The target, a phage envelope protein from Bacteroidota: MFTIEAIKAAHAKVKSGADFPAYIRDLKNLGVGYYETWVTDGHTDYYGAGEEKQVAVAQYGPLDIAATANVTAFAQRLREHQQGATDYLTFCGHCAEHGVEKWVVCLDKMTCTYYDTAGNELLQEKVPDVMV

The starting design, a 79-residue minibinder: MSRREYRELRDRIFALTSVIMDSGVFSPEQQEELRSLFIEIGLSEEEASYFVNQMARVVASGDEMDKIHLLWNLARRLQ

Predicted starting complex, target first:
């Protein structure tokens, strides 16, 4: 059984890109299987086994999510964000503008998947893998 | 650049990043050092500036989500 406090403690240990394997292991050891971040206000639902769920509260909001996704425009904004051009809140605004309602990180699959308001998968990428 | 040289530069970037995040201080000297390492490992001047500026913002704000996303994006860029 995991708590939001334990998840925050795992976040606090991340000091560089080299810490992500340990961070993933910490979340798995806490019992987290996947988590979903909702673009409308940035809240994150962490899911474990069975009905286990913990919520990290909204960080901003609310944003209006475009009803029709624009995958090409979103992919461009995602690339810009990954290159460092936009901060987190700006990226969330671009997600909303282009119809991304949430993204889901699956720790077993090591994937991050972006979904529209109808539940369609728009884009999937791998979680970064940095070998030490 | 060889794979060994790339990994050594990446390790230096990660070590410097860790020092910055542990201390909560991102001095002008560290900013110049990080920028130079980014250029040496192959980032453009523009990318290097973006990441240095984002690092400065994260250090100033202490925002955990900005930190996680910044470090996630750096890990992806340098993997």
């Amino acid at each position: 059984m995991f708590t939001i406090e334990a998840i925050k403690a795992a976040h606090a240990k991340v000091k560089s890109g080299a810490d992500f394997p340990a961070y993933i292991r910490d979340l798995k050891n806490l019992g987290v299987g996947y988590y979903e971040t909702w673009v409308t206000d940035g809240h994150t639902d962490y899911y474990g086994a069975g009905e286990e769920k913990q919520v990290a509260v909204a960080q901003y909001g609310p944003l209006d999510i475009a009803a029709t996704a624009n995958v090409t425009a979103f992919a461009q904004r995602l690339r810009e964000h990954q290159q460092g051009a936009t901060d987190y809140l700006t990226f969330c605004g671009h997600c909303a503008e282009h119809g991304v309602e949430k993204w889901v990180v699956c720790l077993d699959k090591m994937t991050c998947t972006y979904y529209d308001t109808a539940g369609n998968e728009l884009l999937q990428e791998k979680v970064p893998d940095v070998m030490v | 650049m060889s794979r060994r040289e790339y990994r050594e530069l990446r390790d230096r970037i990660f070590a410097l990043t860790s020092v910055i995040m542990d201390s909560g201080v991102f001095s002008p000297e560290q900013q110049e050092e990080l920028r130079s390492l980014f250029i040496e490992i192959g980032l453009s001047e523009e990318e290097a500036s973006y990441f240095v500026n984002q690092m400065a913002r994260v250090v100033a704000s202490g925002d955990e989500m900005d930190k996680i996303h910044l470090l996630w994006n750096l890990a992806r860029r340098l993997q």

The site comprised three main stretches of the target: K8 to F20, H81 to F91, and E125 to V132. Binder helix 4 reached all three, with helices 1 and 3 supplying further contacts. All structures and binding changes described here were computed by a model, and none was measured.

## K to R at position 67

When K was replaced by R at binder position 67, predicted binding went up. Both side chains, on helix 4, hydrogen-bonded to the backbone of target H11 and V14, but arginine avoided the close approach to the positive charge of target K15. Binder E64 also gained a hydrogen bond to target H11. Either change may have helped, and the replacement was carried forward.

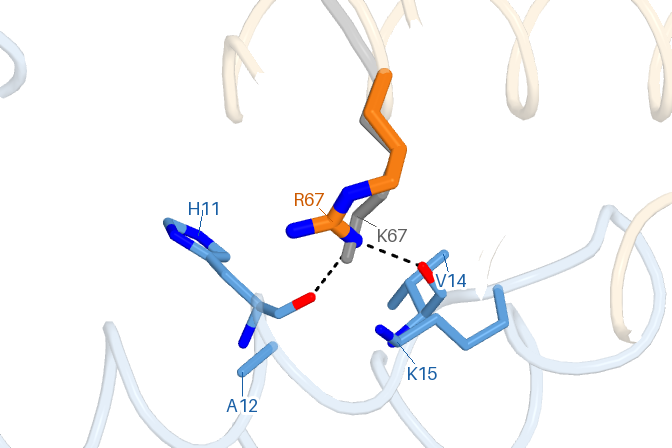
K (gray) to R (orange) at position 67, with target H11, A12, V14 and K15 in blue. Each close-up shows one of several predicted models, with close polar atoms joined by dashes; the discussion ignores those that don't recur across predictions.

## R to Q at position 67

R to Q at position 67 greatly weakened predicted binding. Glutamine kept the backbone hydrogen bond to target V14 but lost the one to H11. Bonds from binder E64 to target H11 and from binder D22 to target K15 also disappeared, suggesting a wider disturbance. Arginine stayed.

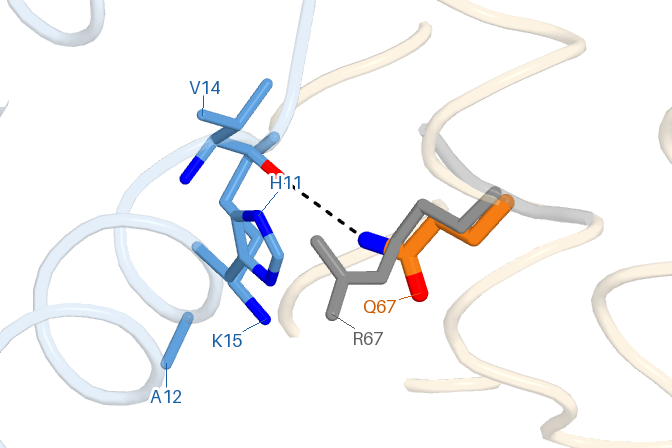
R to Q at position 67, near target H11, V14 and K15.

## T to V at position 17

Introducing T to V at position 17 left modelled binding about level with the best design so far. Valine, similar in shape, rested against target S16 from helix 1 as threonine had, so the hydroxyl appeared unnecessary. Binder D22 lost its salt bridge to target K15, and binder I68 its contact with target F20, without evident cost. The variant was set aside.

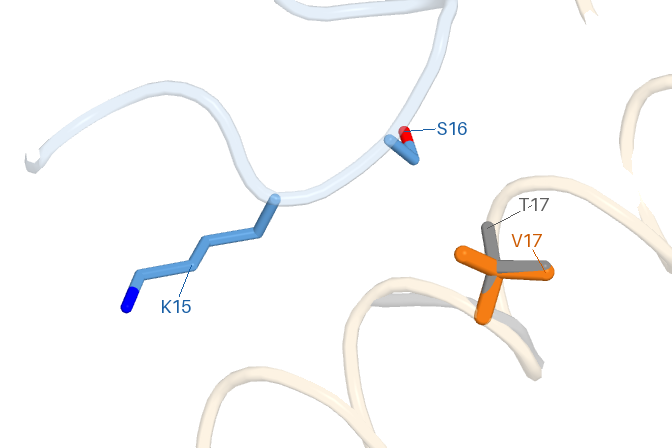
T to V at position 17, beside target K15 and S16.

## R to L at position 76

R to L at position 76 was predicted to be a roughly neutral change and was not kept. From helix 4, arginine had touched target Q82, E125 and P128, forming a salt bridge with E125 and a hydrogen bond to the K126 backbone. Leucine retained only the packing against Q82 and P128, while binder S18 gained contact with target K15. Nonpolar contact may have made up for the lost polar bonds.

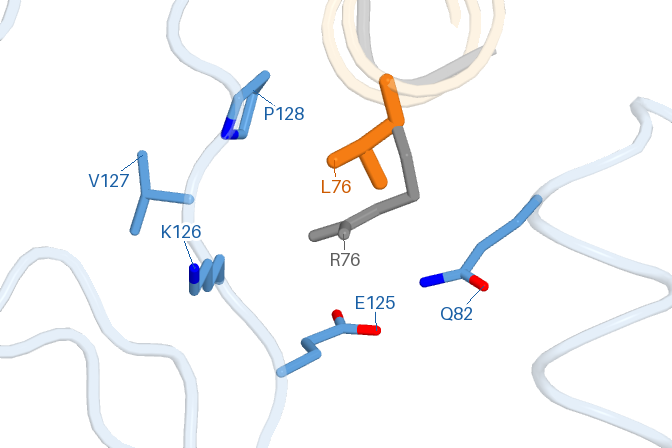
R to L at position 76, with target Q82 and E125 to P128.

## R to N at position 76

With R changed to N at position 76, computed binding went down, so arginine remained. Asparagine gave up the same polar bonds as leucine but also lost target Q82, touching only P128. The comparison suggested that this position needed enough reach or nonpolar surface to span both residues.

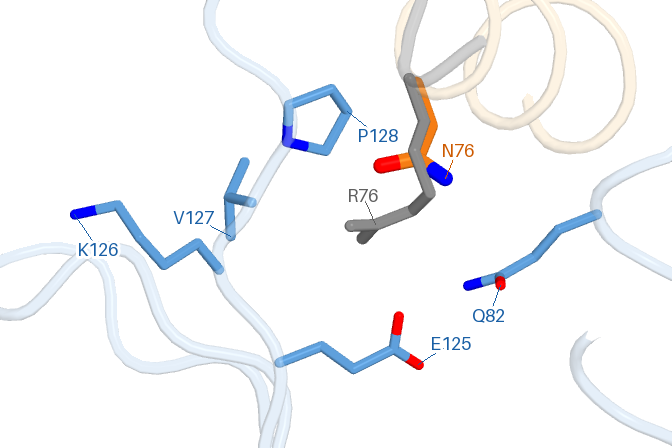
R to N at position 76, near target Q82, E125 and P128.

## Q to I at position 54

Q to I at position 54 had little effect on predicted binding. On helix 3, isoleucine preserved glutamine's contact with target D87 and added T86, while binder H69 gained contact with target W103. The extra packing brought no clear benefit, and glutamine was retained.

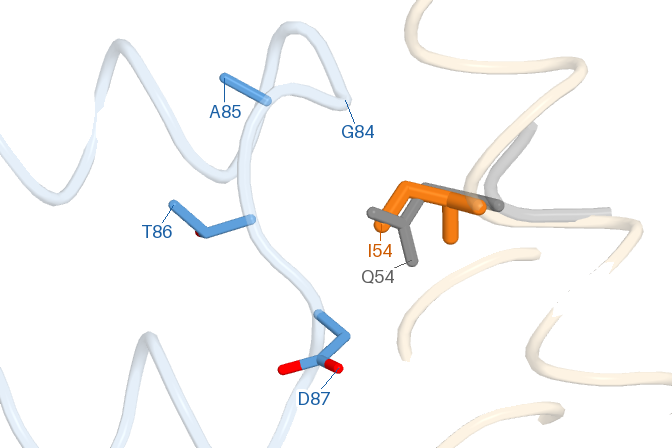
Q to I at position 54, alongside target G84 to D87.

## L to Y at position 71

Introducing L to Y at position 71 left expected binding essentially intact. Leucine, on helix 4, had lain against target V14, K15, S16 and F20. Tyrosine exchanged F20 for G17 and hydrogen-bonded to the K15 backbone. Among other shifts, binder Q54 gained a hydrogen bond to target G84 and binder N73 lost one to target H81. Gains and losses may have cancelled, and leucine stayed.

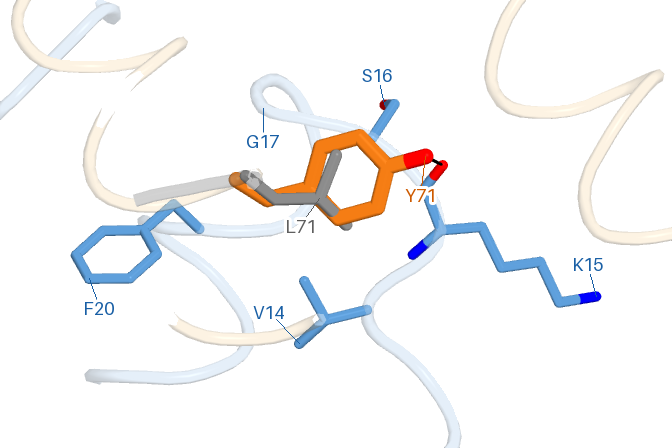
L to Y at position 71, with target V14 to G17 and F20.

## R to N at position 67

R to N at position 67 gave a worse predicted binder and was dropped. Asparagine only grazed target V14 and made neither of arginine's backbone hydrogen bonds, probably because it was too short. The contacts did not fully explain why it cost less than glutamine.

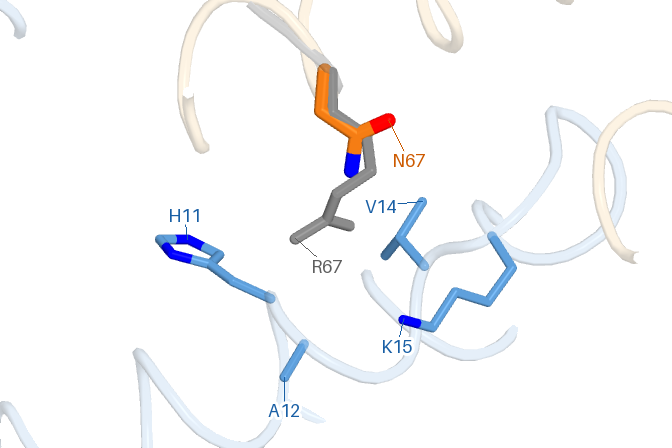
R to N at position 67, beside target H11 and V14.

## H to Q at position 69

When H became Q at position 69, modelled binding stayed flat. Glutamine reproduced this helix 4 residue's hydrogen bond to target H81 and contact with Y88, and also packed against H81, so an amide seemed an adequate substitute for the ring. Binder D22 again lost its salt bridge. The replacement was not adopted.

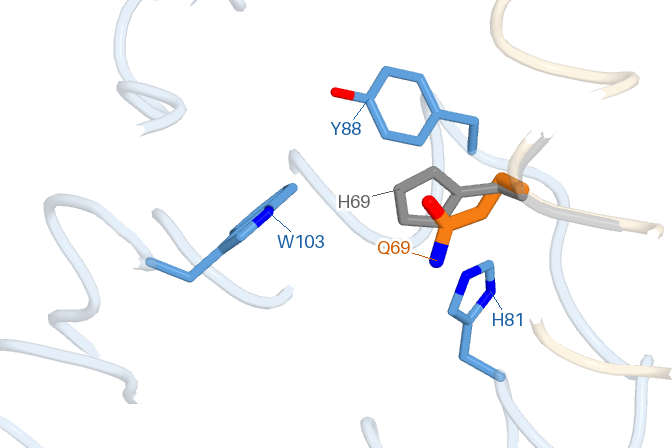
H to Q at position 69, among target H81, Y88 and W103.

## R to H at position 67

R to H at position 67 weakened computed binding. Histidine bonded to the backbone of target V14 but not H11, and new contacts between binder S18 and target K15 did not compensate. Every weaker replacement here lacked the H11 bond, suggesting a need for a long, positively charged hydrogen-bond donor. Arginine was kept.

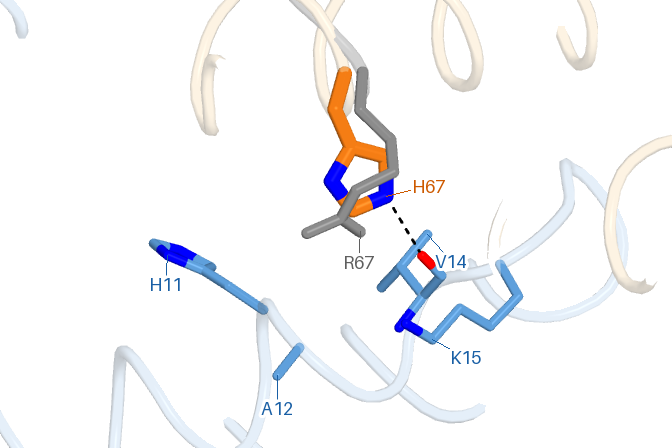
R to H at position 67, with target H11, V14 and K15.

## E to K at position 64

Introducing E to K at position 64 lowered predicted binding, and glutamate stayed. On helix 4, glutamate had touched and hydrogen-bonded to target H11, whereas lysine found no stable partner. Lysine's charged side chain cannot accept a hydrogen bond and may also have been repelled by target K8. New bonds from binder Q54 to the backbone of target G84 and T86 did not offset the loss.

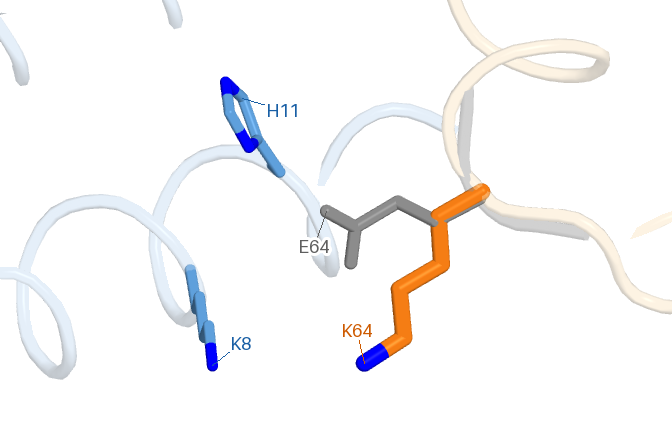
E to K at position 64, near target K8 and H11.

## I to Q at position 68

I to Q at position 68 was modelled as about neutral and was not carried forward. Glutamine kept this helix 4 position's packing against target H11 and F20 and added a hydrogen bond to H11. That gain may have been balanced by losses, as binder E64 stopped packing against target H11 and binder D22 lost its salt bridge.

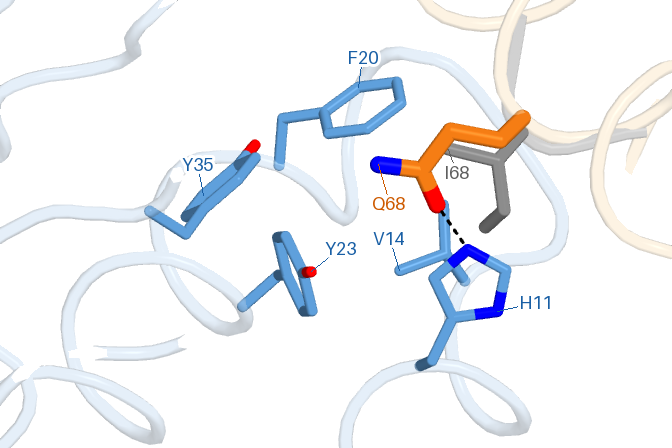
I to Q at position 68, with target H11, V14 and F20.

## F to D at position 14

With F replaced by D at position 14, predicted binding hardly moved. Aspartate, on helix 1, still touched target S16 and A18 but lost G17 and V130. The contacts did not explain why exchanging a large aromatic group for a small charged one was tolerated. Phenylalanine remained.

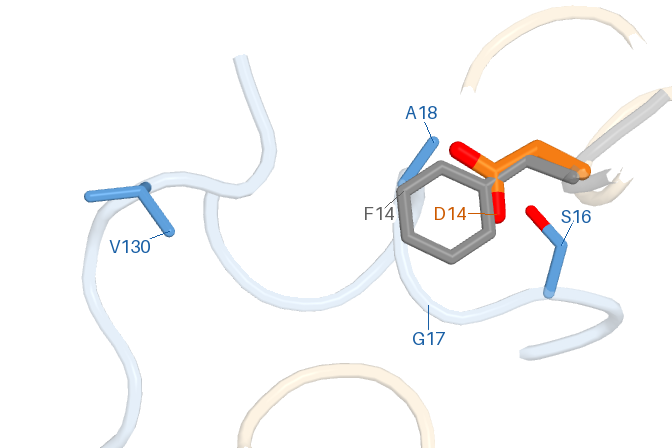
F to D at position 14, beside target S16, G17, A18 and V130.

## Q to E at position 79

Q to E at position 79 made no clear difference to computed binding and was set aside. The binder's last residue kept its hydrogen bond to the backbone of target D129 and added packing against it. Contact through the backbone may have made the added negative charge unimportant.

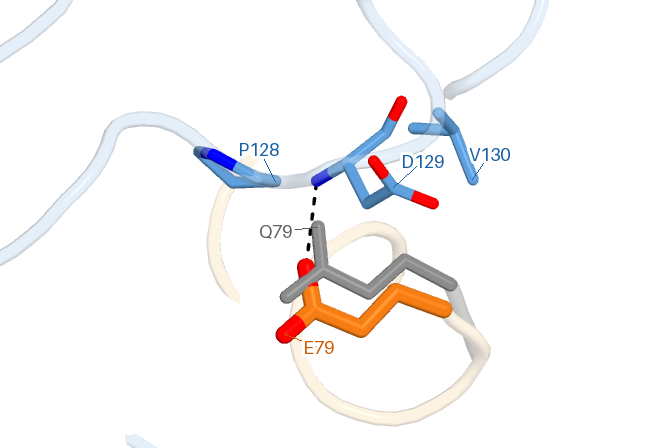
Q to E at position 79, near target P128, D129 and V130.

## I to L at position 68

Introducing I to L at position 68 raised predicted binding. Leucine lay against target H11 and V14, where isoleucine had met H11 and F20. Binder E64 gained a salt bridge to target K8, although binder D66 came near the like charge of target D87. Since polar glutamine had been neutral here, the benefit probably reflected shape and the neighbouring salt bridge more than hydrophobicity. This variant, carrying R67 and L68, became the best design so far.

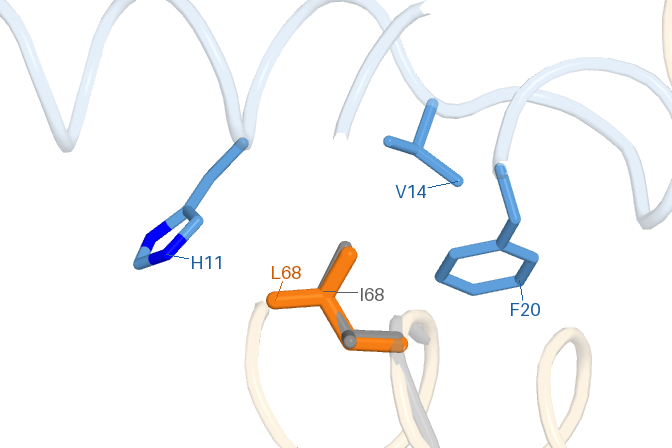
I to L at position 68, with target H11, V14 and F20.

## N to T at position 73

N to T at position 73 was predicted to make a poorer binder and was discarded. From helix 4, asparagine had hydrogen-bonded to both the backbone and side chain of target H81 and packed against H81 and Q82. The shorter threonine merely brushed them. Helix 3 contacts shifted too: binder Y50 gained backbone bonds to target T86 and D87, while binder R57 lost its salt bridge to target D87. Losing the paired H81 bonds was the likeliest cause.

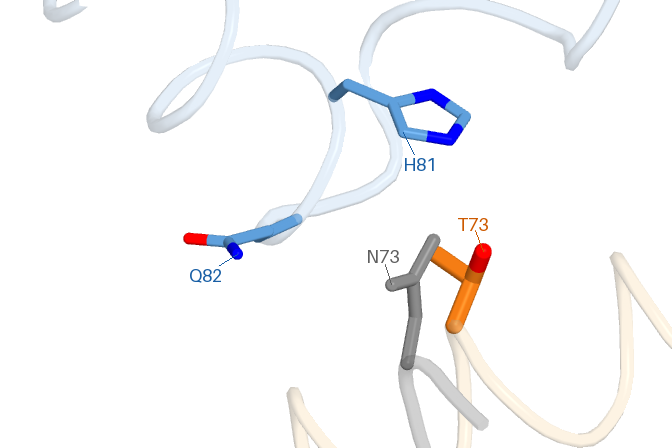
N to T at position 73, beside target H81 and Q82.

## A to N at position 75

When A was changed to N at position 75, modelled binding fell. Alanine, on helix 4, had fitted against target G17 and P128, but asparagine kept only G17. Binder Q79 gained contact with target P128, while binder W72, F14 and D22 lost packing against target P128, V130 and K15, respectively. The larger polar group probably disturbed a close fit, and alanine was retained.

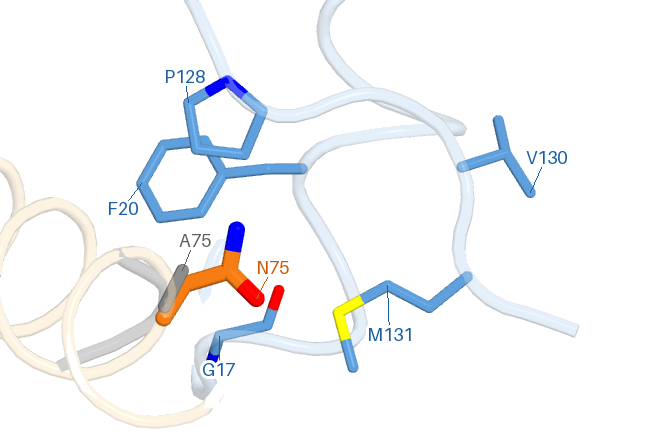
A to N at position 75, among target G17, F20, P128 and V130.

## Final design and target preferences

The best design overall combined K to R at position 67 with I to L at position 68. It was predicted to bind better than the starting design, and its interface was modelled with confidence.

Its sequence: MSRREYRELRDRIFALTSVIMDSGVFSPEQQEELRSLFIEIGLSEEEASYFVNQMARVVASGDEMDRLHLLWNLARRLQ

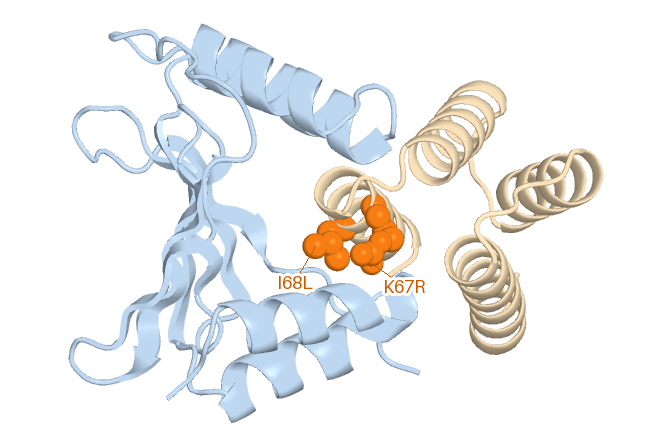
The final complex, with the target pale blue, the binder pale orange and the replaced side chains R67 and L68 as orange spheres.

The predictions favored an interface carried by binder helix 4. Around target K8, H11 and V14, they preferred an acidic hydrogen-bond acceptor at position 64, arginine at 67 to reach two backbone groups, and leucine at 68. Further along, they favored asparagine at 73 for its paired bonds to target H81, a small side chain at 75, and a residue at 76 able to span target Q82 and P128. Binder W72 covered target F20, V127 and P128 but was never varied.

Binder positions 14, 17, 54, 69, 71 and 79 each tolerated the one replacement tried, without predicted gain. The choices to avoid, according to the predictions, were shorter polar residues at 67, a positive charge at 64, threonine at 73, and asparagine at 75 or 76.